# Designing a nanobody against an acidic helical surface

The target is 3-demethoxyubiquinol 3-hydroxylase from Gammaproteobacteria, an enzyme of ubiquinone biosynthesis. The site poses a problem of mixed chemistry. Its helices present a cluster of acids (Glu149, Asp153, Glu154, Glu157), a group of bases (Arg197, Arg201, Lys205, Arg209) and a less polar patch around Val142, Val178 and Ala181. A binder must match each region with suitable side chains. Structures and outcomes here are all computed; none is measured.

Target sequence: MSTRRFTPIDHLLINVDHALRTLFGRPQTTERPNPATELDEAELTEEQRRHVARLMRINHTGEVCAQALYQGQALTAKLPDTRQRMERSAREENDHLAWCASRLEDLGDRKSLLNPLWYAGSFAMGAAAGLAGDKWSLGFVVETERQVENHLDEHLEQIPSADQKTRTILEQMKADEVHHAQIAHAAGGAELPAPIRSAMRLTSKVMTRTVYWV

The binder is a nanobody, which meets its target mainly through three loops, CDR1 to CDR3. Numbering runs sequentially along the chain shown.

Starting nanobody: QVQLQESGGGLVQAGGSLRLSCTTSGLTSNLQRLSWFRQAPGEEREFVGAINREDGDTDYADSVKGRFTISRDNAKNTFYLQMNSLKTEDTAVYYCAARVYIDPARFLTQLYWGQGTQVTVSS

The predicted pose of the binder on its target:
Amino acid sequence: MSTRRFTPIDHLLINVDHALRTLFGRPQTTERPNPATELDEAELTEEQRRHVARLMRINHTGEVCAQALYQGQALTAKLPDTRQRMERSAREENDHLAWCASRLEDLGDRKSLLNPLWYAGSFAMGAAAGLAGDKWSLGFVVETERQVENHLDEHLEQIPSADQKTRTILEQMKADEVHHAQIAHAAGGAELPAPIRSAMRLTSKVMTRTVYWV
Amino acid sequence: QVQLQESGGGLVQAGGSLRLSCTTSGLTSNLQRLSWFRQAPGEEREFVGAINREDGDTDYADSVKGRFTISRDNAKNTFYLQMNSLKTEDTAVYYCAARVYIDPARFLTQLYWGQGTQVTVSS
Repeated sequence: MSTRRFTPIDHLLINVDHALRTLFGRPQTTERPNPATELDEAELTEEQRRHVARLMRINHTGEVCAQALYQGQALTAKLPDTRQRMERSAREENDHLAWCASRLEDLGDRKSLLNPLWYAGSFAMGAAAGLAGDKWSLGFVVETERQVENHLDEHLEQIPSADQKTRTILEQMKADEVHHAQIAHAAGGAELPAPIRSAMRLTSKVMTRTVYWV
Repeated sequence: QVQLQESGGGLVQAGGSLRLSCTTSGLTSNLQRLSWFRQAPGEEREFVGAINREDGDTDYADSVKGRFTISRDNAKNTFYLQMNSLKTEDTAVYYCAARVYIDPARFLTQLYWGQGTQVTVSS
């Protein structure tokens, strides 16, 4: 009697399916509704609307990268004792992806044209981090979530107070990101060396400045 | 204990320049970001600009981009807003703010505010 195994082709198809869902739009979300659904659309100037939309594009791409990082890590790391804790976090990240995409549509804008590139690069980095060991792989998660939370704070400073739809989405995302980082840290994530954290911040700056326009 | 004090506000003619200072005390390595906000009478407070502690990267609101410049002097624990080409719509109380990590794992931040300084731009 043979046992079932995932072949290399099975792993490829699983990862391609996740990439397609993440990039092109039916991610596996939680039961939570979009927190902005019942709120009124603000009257924004054209300049405000474009700026907010561009910030939301950055937030959407950040979630694309987070998903790619998780999938890459899952390919090369064993995360056995934390799997159940991380499954809900991953689905909550998909909520963010969906909420950002919906808000971009409301604002008459689009996702980053370079998202497949960002996904591929983040997937590769996640796979590399997974090879470094679970402690360091979780450390990448902790630092990624911290930097995303910092970007959400920066964006919240710039969103007009009247735009309650956007603010409510970002506030929920921020609360979720703090919680996800705490879960990953409690699961044994190591603090990354300062030079690596600095390199991650620089890379994030390049990505966000590019995504703002593209 | 984190304390922020603004100075340098006053009356200036349109087209003129003014430099605001924010002196900080009680800051530690936990400082994340220093920001300027302003509030005109009867309006909500709005973001003006900010500078990140670690890399010195700056952000500016579109309404001030190209006219205002943020800088810092770590030796003096002082953070500046240089305002050039001032317009009457720049009239407001200007506040500095510091975002500081409040937990050891650096997951949570808190925003600390100064008392504000009045800037009045006359035509």

In the starting model, the binder's Arg33 (CDR1) and Arg99 (CDR3) face the target's acids, Glu54 and Asp57 (CDR2) face its bases, and Phe107 (CDR3) sits on the less polar patch. This nanobody is the first reference. Each design changes the current reference, and replaces it only if predicted to be better.

## 1. Arginine 33 to phenylalanine, leucine 108 to isoleucine

This design is expected to be a much weaker binder, so the reference stays. In the reference, Arg33 forms salt bridges with the target's Glu154 and Glu157, and Leu108 in CDR3 packs against Val178. The variant has no reliably modelled pose, so its new contacts cannot be read. Phenylalanine has no charge to offer the two acids, a likely problem, but the changes are not separated.

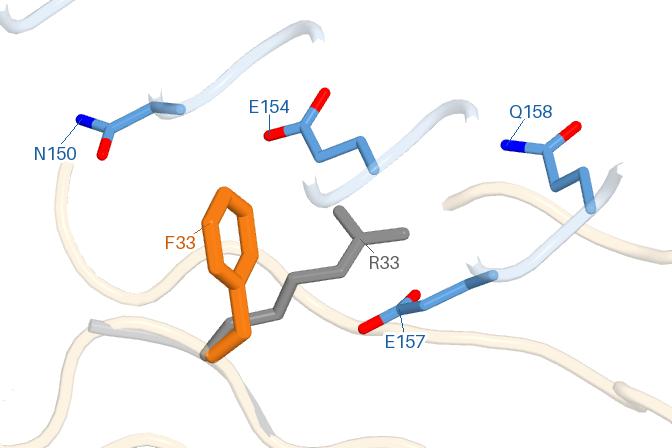
Arginine 33 (gray) to phenylalanine (orange), laid onto the earlier design's pose, with target residues Asn150, Glu154, Glu157 and Gln158 in blue. Here and below, any dashes link polar atoms that lie close in one sampled model; the text goes by what most predictions agree on, which may be fewer bonds.

## 2. Alanine 105 to valine

The modelled interaction gets weaker, and the reference is kept. Ala105, in CDR3, makes a hydrogen bond through its backbone to the target's Arg146. Val105 loses that bond and rests against His185 instead. The small nonpolar contact probably does not repay the lost hydrogen bond.

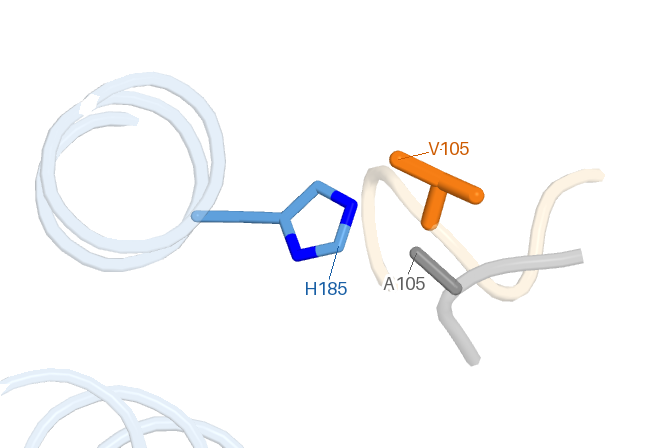
Alanine 105 to valine, with target residue His185.

## 3. Arginine 33 to glycine, phenylalanine 107 to leucine

By the score, this design is far inferior; the reference is unchanged. Arg33 again gives up its salt bridges with Glu154 and Glu157, this time to a residue with no side chain. Phe107 normally packs on Val142, Ala181, Gln182 and His185 of the target. No dependable pose shows what Leu107 does. Losing charge at one position and aromatic surface at the other may both hurt, in unknown shares.

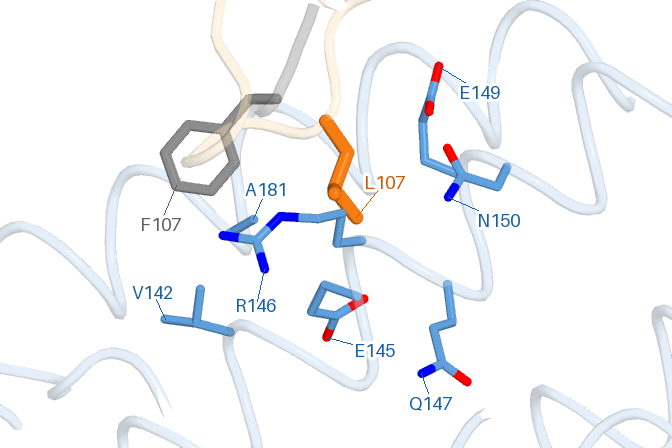
Phenylalanine 107 to leucine, laid onto the earlier design's pose, with target residues Val142, Glu145, Arg146, Gln147, Glu149, Asn150 and Ala181.

## 4. Glutamine 32 to arginine, arginine 53 to tryptophan

This design is expected to be a stronger binder and becomes the new reference. Gln32, in CDR1, has one hydrogen bond to the target's Asn150. Arg32 keeps it, packs on Asn150 and adds salt bridges with Glu149 and Asp153. Position 53, in CDR2, has no steady target contact before or after. Nearby, Asp55 gains a salt bridge with Arg201, while Arg99 loses its link to Glu157, Tyr101 its hydrogen bond to Asn150, and Leu108 its packing on Val178. A positive charge among acids is a plausible reason for the gain, though the pair was changed together.

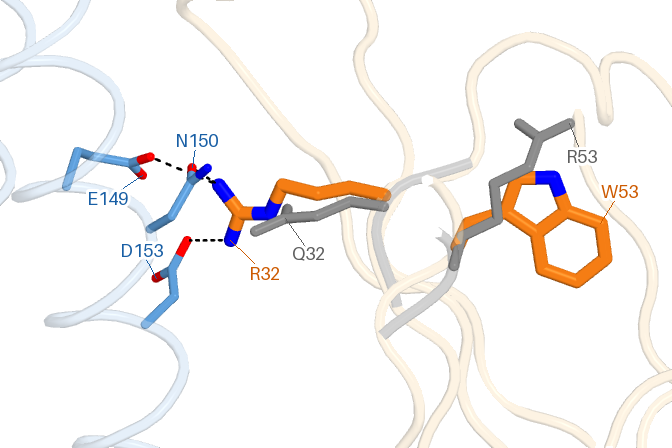
Glutamine 32 to arginine and arginine 53 to tryptophan, with target residues Glu149, Asn150 and Asp153.

## 5. Threonine 109 to serine

The modelled interaction gets stronger, and this design becomes the reference. Position 109 lies near the end of CDR3, where both threonine and serine only graze the target's Glu149 and Asp153. Serine keeps the hydroxyl and drops a methyl group, but the listed contacts do not change, so they do not explain the improvement.

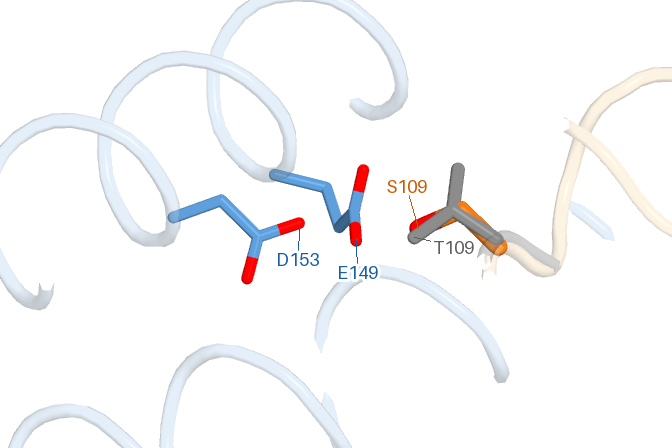
Threonine 109 to serine, with target residues Glu149 and Asp153.

## 6. Aspartate 59 to proline, serine 109 to aspartate

This design is predicted to bind less well, and the reference holds. Asp59, in CDR2, sits uncomfortably near the target's Glu154, and Pro59 removes that like charge along with any steady contact. Asp109 gains a salt bridge with Lys174 but brings a negative charge close to Glu149 and Asp153. Elsewhere, Arg32 loses its packing on Asn150 and Asp153, and Asp57 its salt bridge with Arg209. Repulsion at 109 is a likely contributor, but the two changes cannot be untangled.

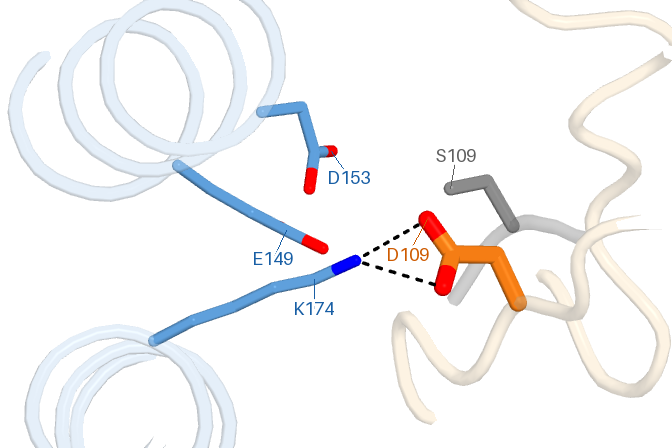
Serine 109 to aspartate, with target residues Glu149, Asp153 and Lys174.

## 7. Threonine 28 to isoleucine

The score barely distinguishes this design from the reference, which stays. Residue 28, in CDR1, has no steady contact with the target as either threonine or isoleucine. Tyr101 regains a hydrogen bond to Asn150, yet no clear benefit follows. A position away from the interface would be expected to matter little.

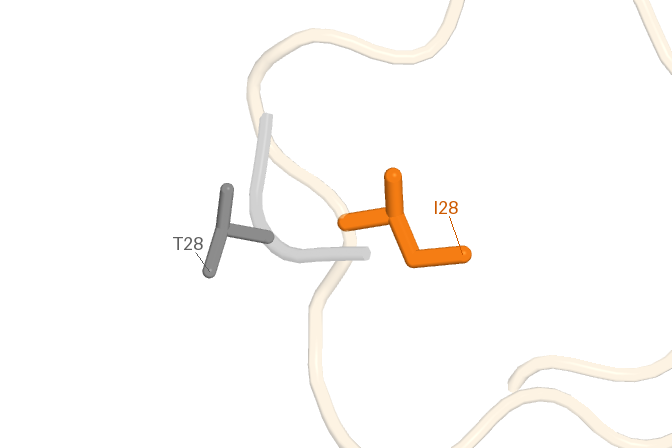
Threonine 28 to isoleucine, with no target residue close enough to be drawn.

## 8. Glutamate 54 to serine, aspartate 57 to proline

A large predicted loss of binding leaves the reference in place. Both residues are in CDR2, facing the target's bases. Glu54 has a salt bridge with Arg197; Ser54 only brushes Arg201. Asp57 has salt bridges with Lys205 and Arg209; Pro57 has no steady contact. New contacts from Asn52 to Glu154 and Asp55 to Lys205 do not rescue the design. Removing two negative charges from a basic region probably costs binding.

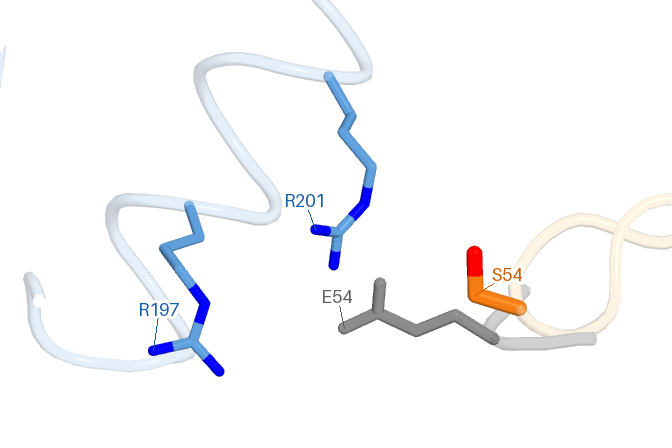
Glutamate 54 to serine, with target residues Arg197 and Arg201.

## 9. Arginine 32 to tyrosine, phenylalanine 107 to tyrosine

Here the design is inferior by the score, and the reference remains. Arg32 gives up its salt bridges with Glu149 and Asp153; Tyr32 instead packs on Asn150 and Glu154 and hydrogen-bonds to Glu154. Tyr107 still packs on Ala181, Gln182 and His185 but loses Val142. The missing positive charge at 32 may weigh most, although the added hydroxyl at 107 could also matter.

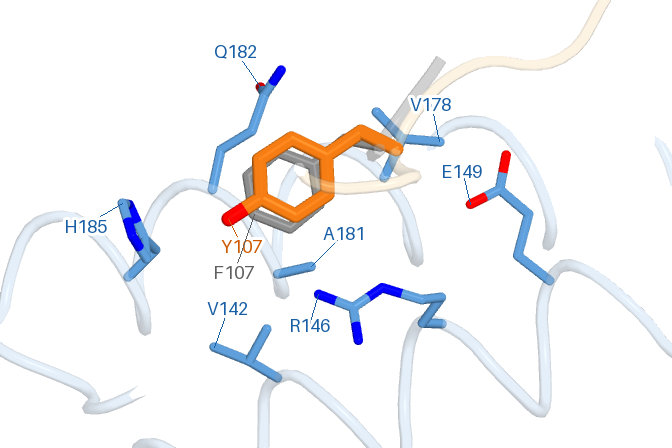
Phenylalanine 107 to tyrosine, with target residues Val142, Arg146, Glu149, Val178, Ala181, Gln182 and His185.

## 10. Alanine 50 to isoleucine

This design is expected to be a far weaker binder; the reference does not move. Ala50, at the start of CDR2, lightly touches the target's Glu157. Ile50 packs on Glu154, and its surroundings shift: Arg33 trades its salt bridge with Glu154 for contacts with Asn150 and Asp153, and Ala105 loses its backbone hydrogen bond to Arg146. The larger side chain probably crowds a tight spot.

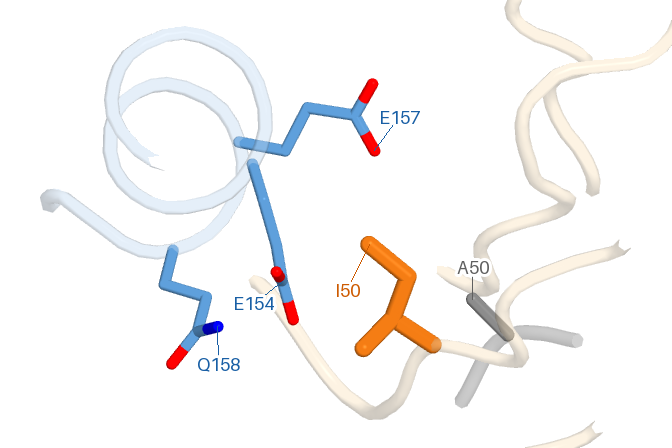
Alanine 50 to isoleucine, with target residues Glu154, Glu157 and Gln158.

## 11. Arginine 33 to tyrosine, aspartate 55 to asparagine

The predicted interaction becomes much weaker, so the reference stands. Arg33 pairs with Glu154 and Glu157, and Asp55 with Arg201 and Lys205. Both replacements are uncharged, and the variant's pose is too uncertain to read. Loss of charge pairing at both ends is a reasonable suspicion, not a demonstrated cause.

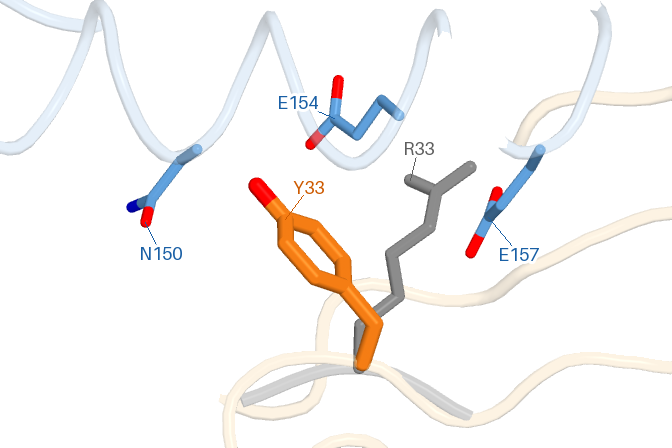
Arginine 33 to tyrosine, laid onto the earlier design's pose, with target residues Asn150, Glu154 and Glu157.

## 12. Arginine 32 to histidine, tyrosine 101 to phenylalanine

Binding is predicted to weaken, and the reference is retained. His32 still packs on Asn150 but loses the hydrogen bond there and the salt bridges with Glu149 and Asp153. At 101, in CDR3, either ring merely skims Asn150. Arg106 also loses its backbone hydrogen bond to Arg146. The lost charge pairing at 32 is the likelier cause, though the changes came together.

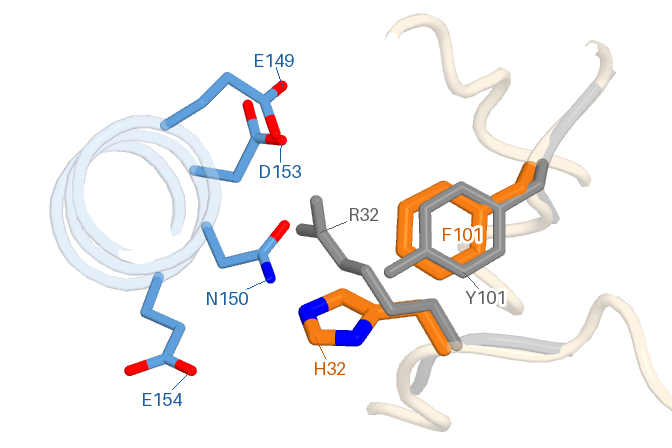
Arginine 32 to histidine and tyrosine 101 to phenylalanine, with target residues Glu149, Asn150, Asp153 and Glu154.

## 13. Arginine 32 to glutamine

This design is expected to be a weaker binder than the reference, which is kept. Gln32 retains the hydrogen bond to Asn150 but not the salt bridges with Glu149 and Asp153, nor the packing. With only this residue changed, the result supports arginine at 32. The positive charge is probably what the acids favor.

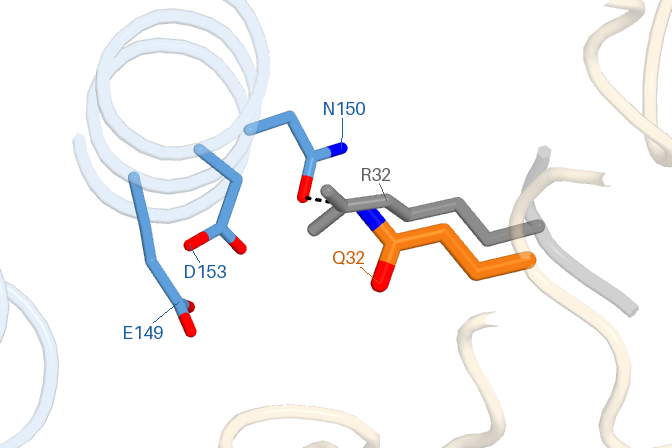
Arginine 32 to glutamine, with target residues Glu149, Asn150 and Asp153.

## 14. Glutamate 54 to alanine

By the score this design is inferior, and the reference persists. Glu54 forms a salt bridge with the target's Arg197, whereas Ala54 just touches Arg201. Tyr101 gains a hydrogen bond to Asn150, and Arg106 loses its backbone one to Arg146. Deleting a negative charge beside arginines is a simple explanation for the loss.

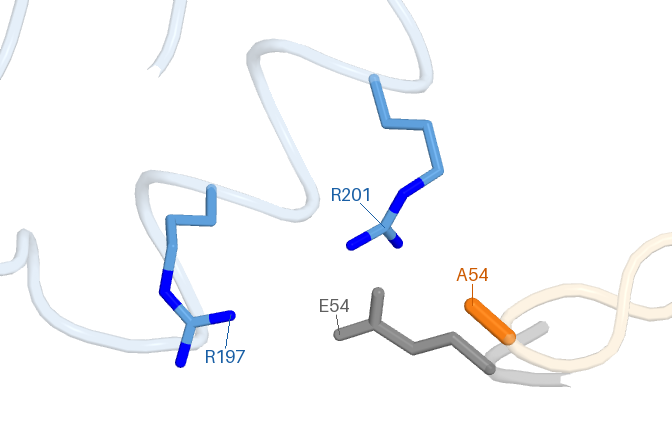
Glutamate 54 to alanine, with target residues Arg197 and Arg201.

## 15. Aspartate 55 to glutamate, phenylalanine 107 to leucine

This design is expected to bind far more weakly, leaving the reference as it was. Glu55 keeps the salt bridge with Arg201 but loses the one with Lys205. Leu107 packs on Arg146 and Ala181, giving up Val142, Gln182 and His185. The backbone hydrogen bonds of Ala105 and Arg106 to Arg146 also go. Leucine's smaller, non-aromatic surface may fill the patch poorly, but the share due to position 55 is unknown.

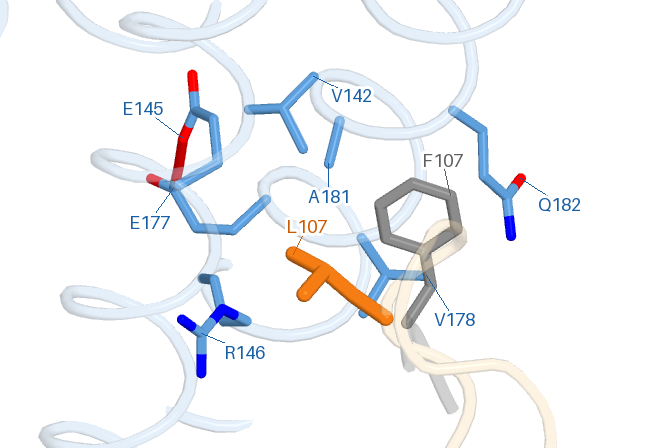
Phenylalanine 107 to leucine, with target residues Val142, Glu145, Arg146, Glu177, Val178, Ala181 and Gln182.

## 16. Arginine 33 to lysine

The modelled interaction weakens, and the reference stays. Lys33 keeps both salt bridges, with Glu154 and Glu157, but not the packing on Glu154. Around it, Ser35 loses a hydrogen bond to Glu157 and Phe47 its packing there, despite new salt bridges from Asp59 and Arg99. Positive charge alone therefore seems insufficient; arginine's larger head group may suit the site better.

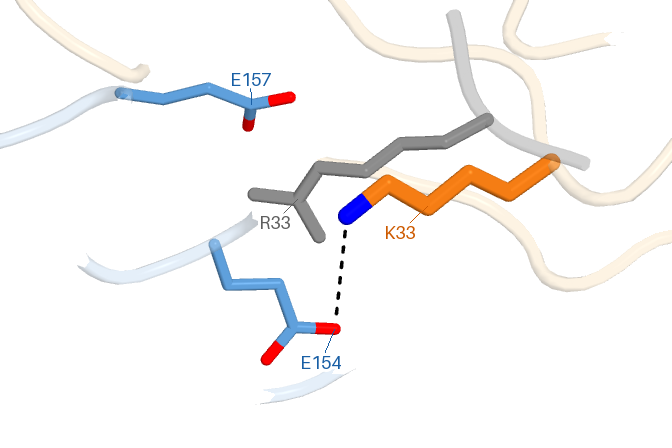
Arginine 33 to lysine, with target residues Glu154 and Glu157.

## 17. Alanine 105 to phenylalanine, leucine 108 to glutamate

This design is superior by the score and becomes the reference. Phe105 keeps the backbone hydrogen bond to Arg146 and adds packing on His185. Leu108 scarcely meets Val178, while Glu108 hydrogen-bonds to Gln182. Arg106 gains a salt bridge with Glu191, though it also sits near the like-charged Arg146. An added aromatic contact and a new polar one plausibly help, but neither can be credited alone.

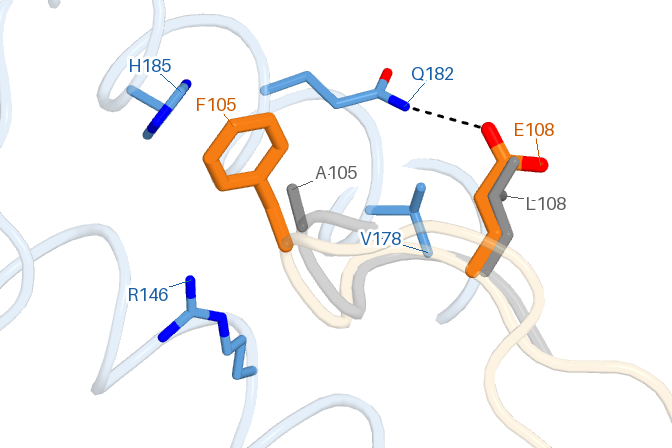
Alanine 105 to phenylalanine and leucine 108 to glutamate, with target residues Arg146, Val178, Gln182 and His185.

## 18. Arginine 32 to glutamine, alanine 50 to histidine

The prediction is for weaker binding, so the reference is not replaced. Gln32 keeps its contacts with Asn150 but loses the salt bridge with Asp153. His50 packs on Glu154, while Ser35 and Phe47 lose contacts with Glu157. New contacts from Arg99 to Glu157 and Ser109 to Asp153 do not compensate. Lost charge at 32 and added bulk at 50 are both plausible causes.

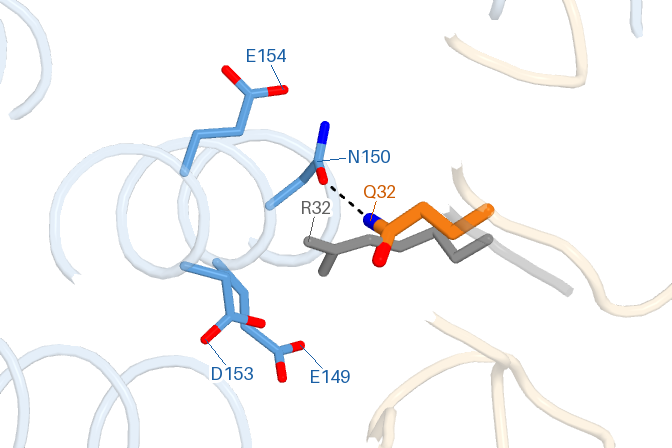
Arginine 32 to glutamine, with target residues Glu149, Asn150, Asp153 and Glu154.

## The best design and what this target wants

The best design is the one from section 17, carrying arginine 32, tryptophan 53, phenylalanine 105, glutamate 108 and serine 109. It is predicted to be a far stronger binder than the starting nanobody.

Best nanobody: QVQLQESGGGLVQAGGSLRLSCTTSGLTSNLRRLSWFRQAPGEEREFVGAINWEDGDTDYADSVKGRFTISRDNAKNTFYLQMNSLKTEDTAVYYCAARVYIDPFRFESQLYWGQGTQVTVSS

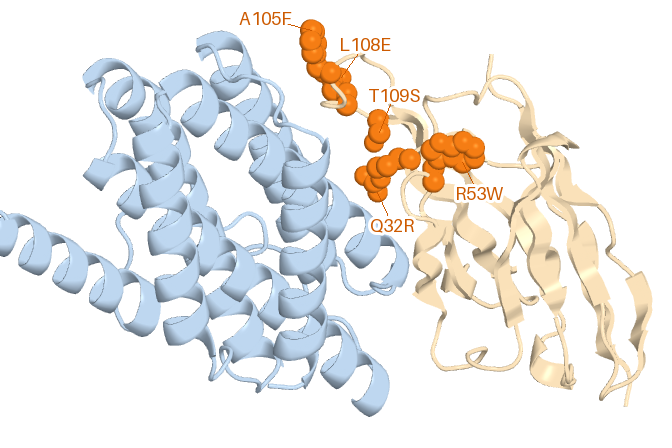
The whole final complex, with the target in pale blue, the binder in pale orange and the side chains that differ from the start as orange spheres.

Against the acids, the predictions favor arginine at 32 and 33. At 32, glutamine alone is worse; at 33, even lysine is worse. Phenylalanine, glycine and tyrosine at 33 all accompany large losses, though always with a second change.

Against the bases, they favor acids in CDR2. Glutamate 54 has the clearest support, since alanine alone weakens the prediction. Aspartates 55 and 57 also make salt bridges, but were changed only alongside other residues.

On the less polar patch, phenylalanine 107 looks worth keeping: leucine and tyrosine there appear only in weaker designs, never alone. Phenylalanine 105 with glutamate 108 is favored as a pair. Valine at 105 is not, perhaps because it loses the backbone hydrogen bond that phenylalanine retains.

Small residues are favored at 50 and 109. Isoleucine at 50 is costly by itself, and serine at 109 improves on threonine for reasons the contacts do not show. Avoid placing acids beside Glu149 and Asp153, stripping charge from working salt bridges, or counting on one new hydrogen bond: the bond from Tyr101 to Asn150 returns in several designs without making any of them better.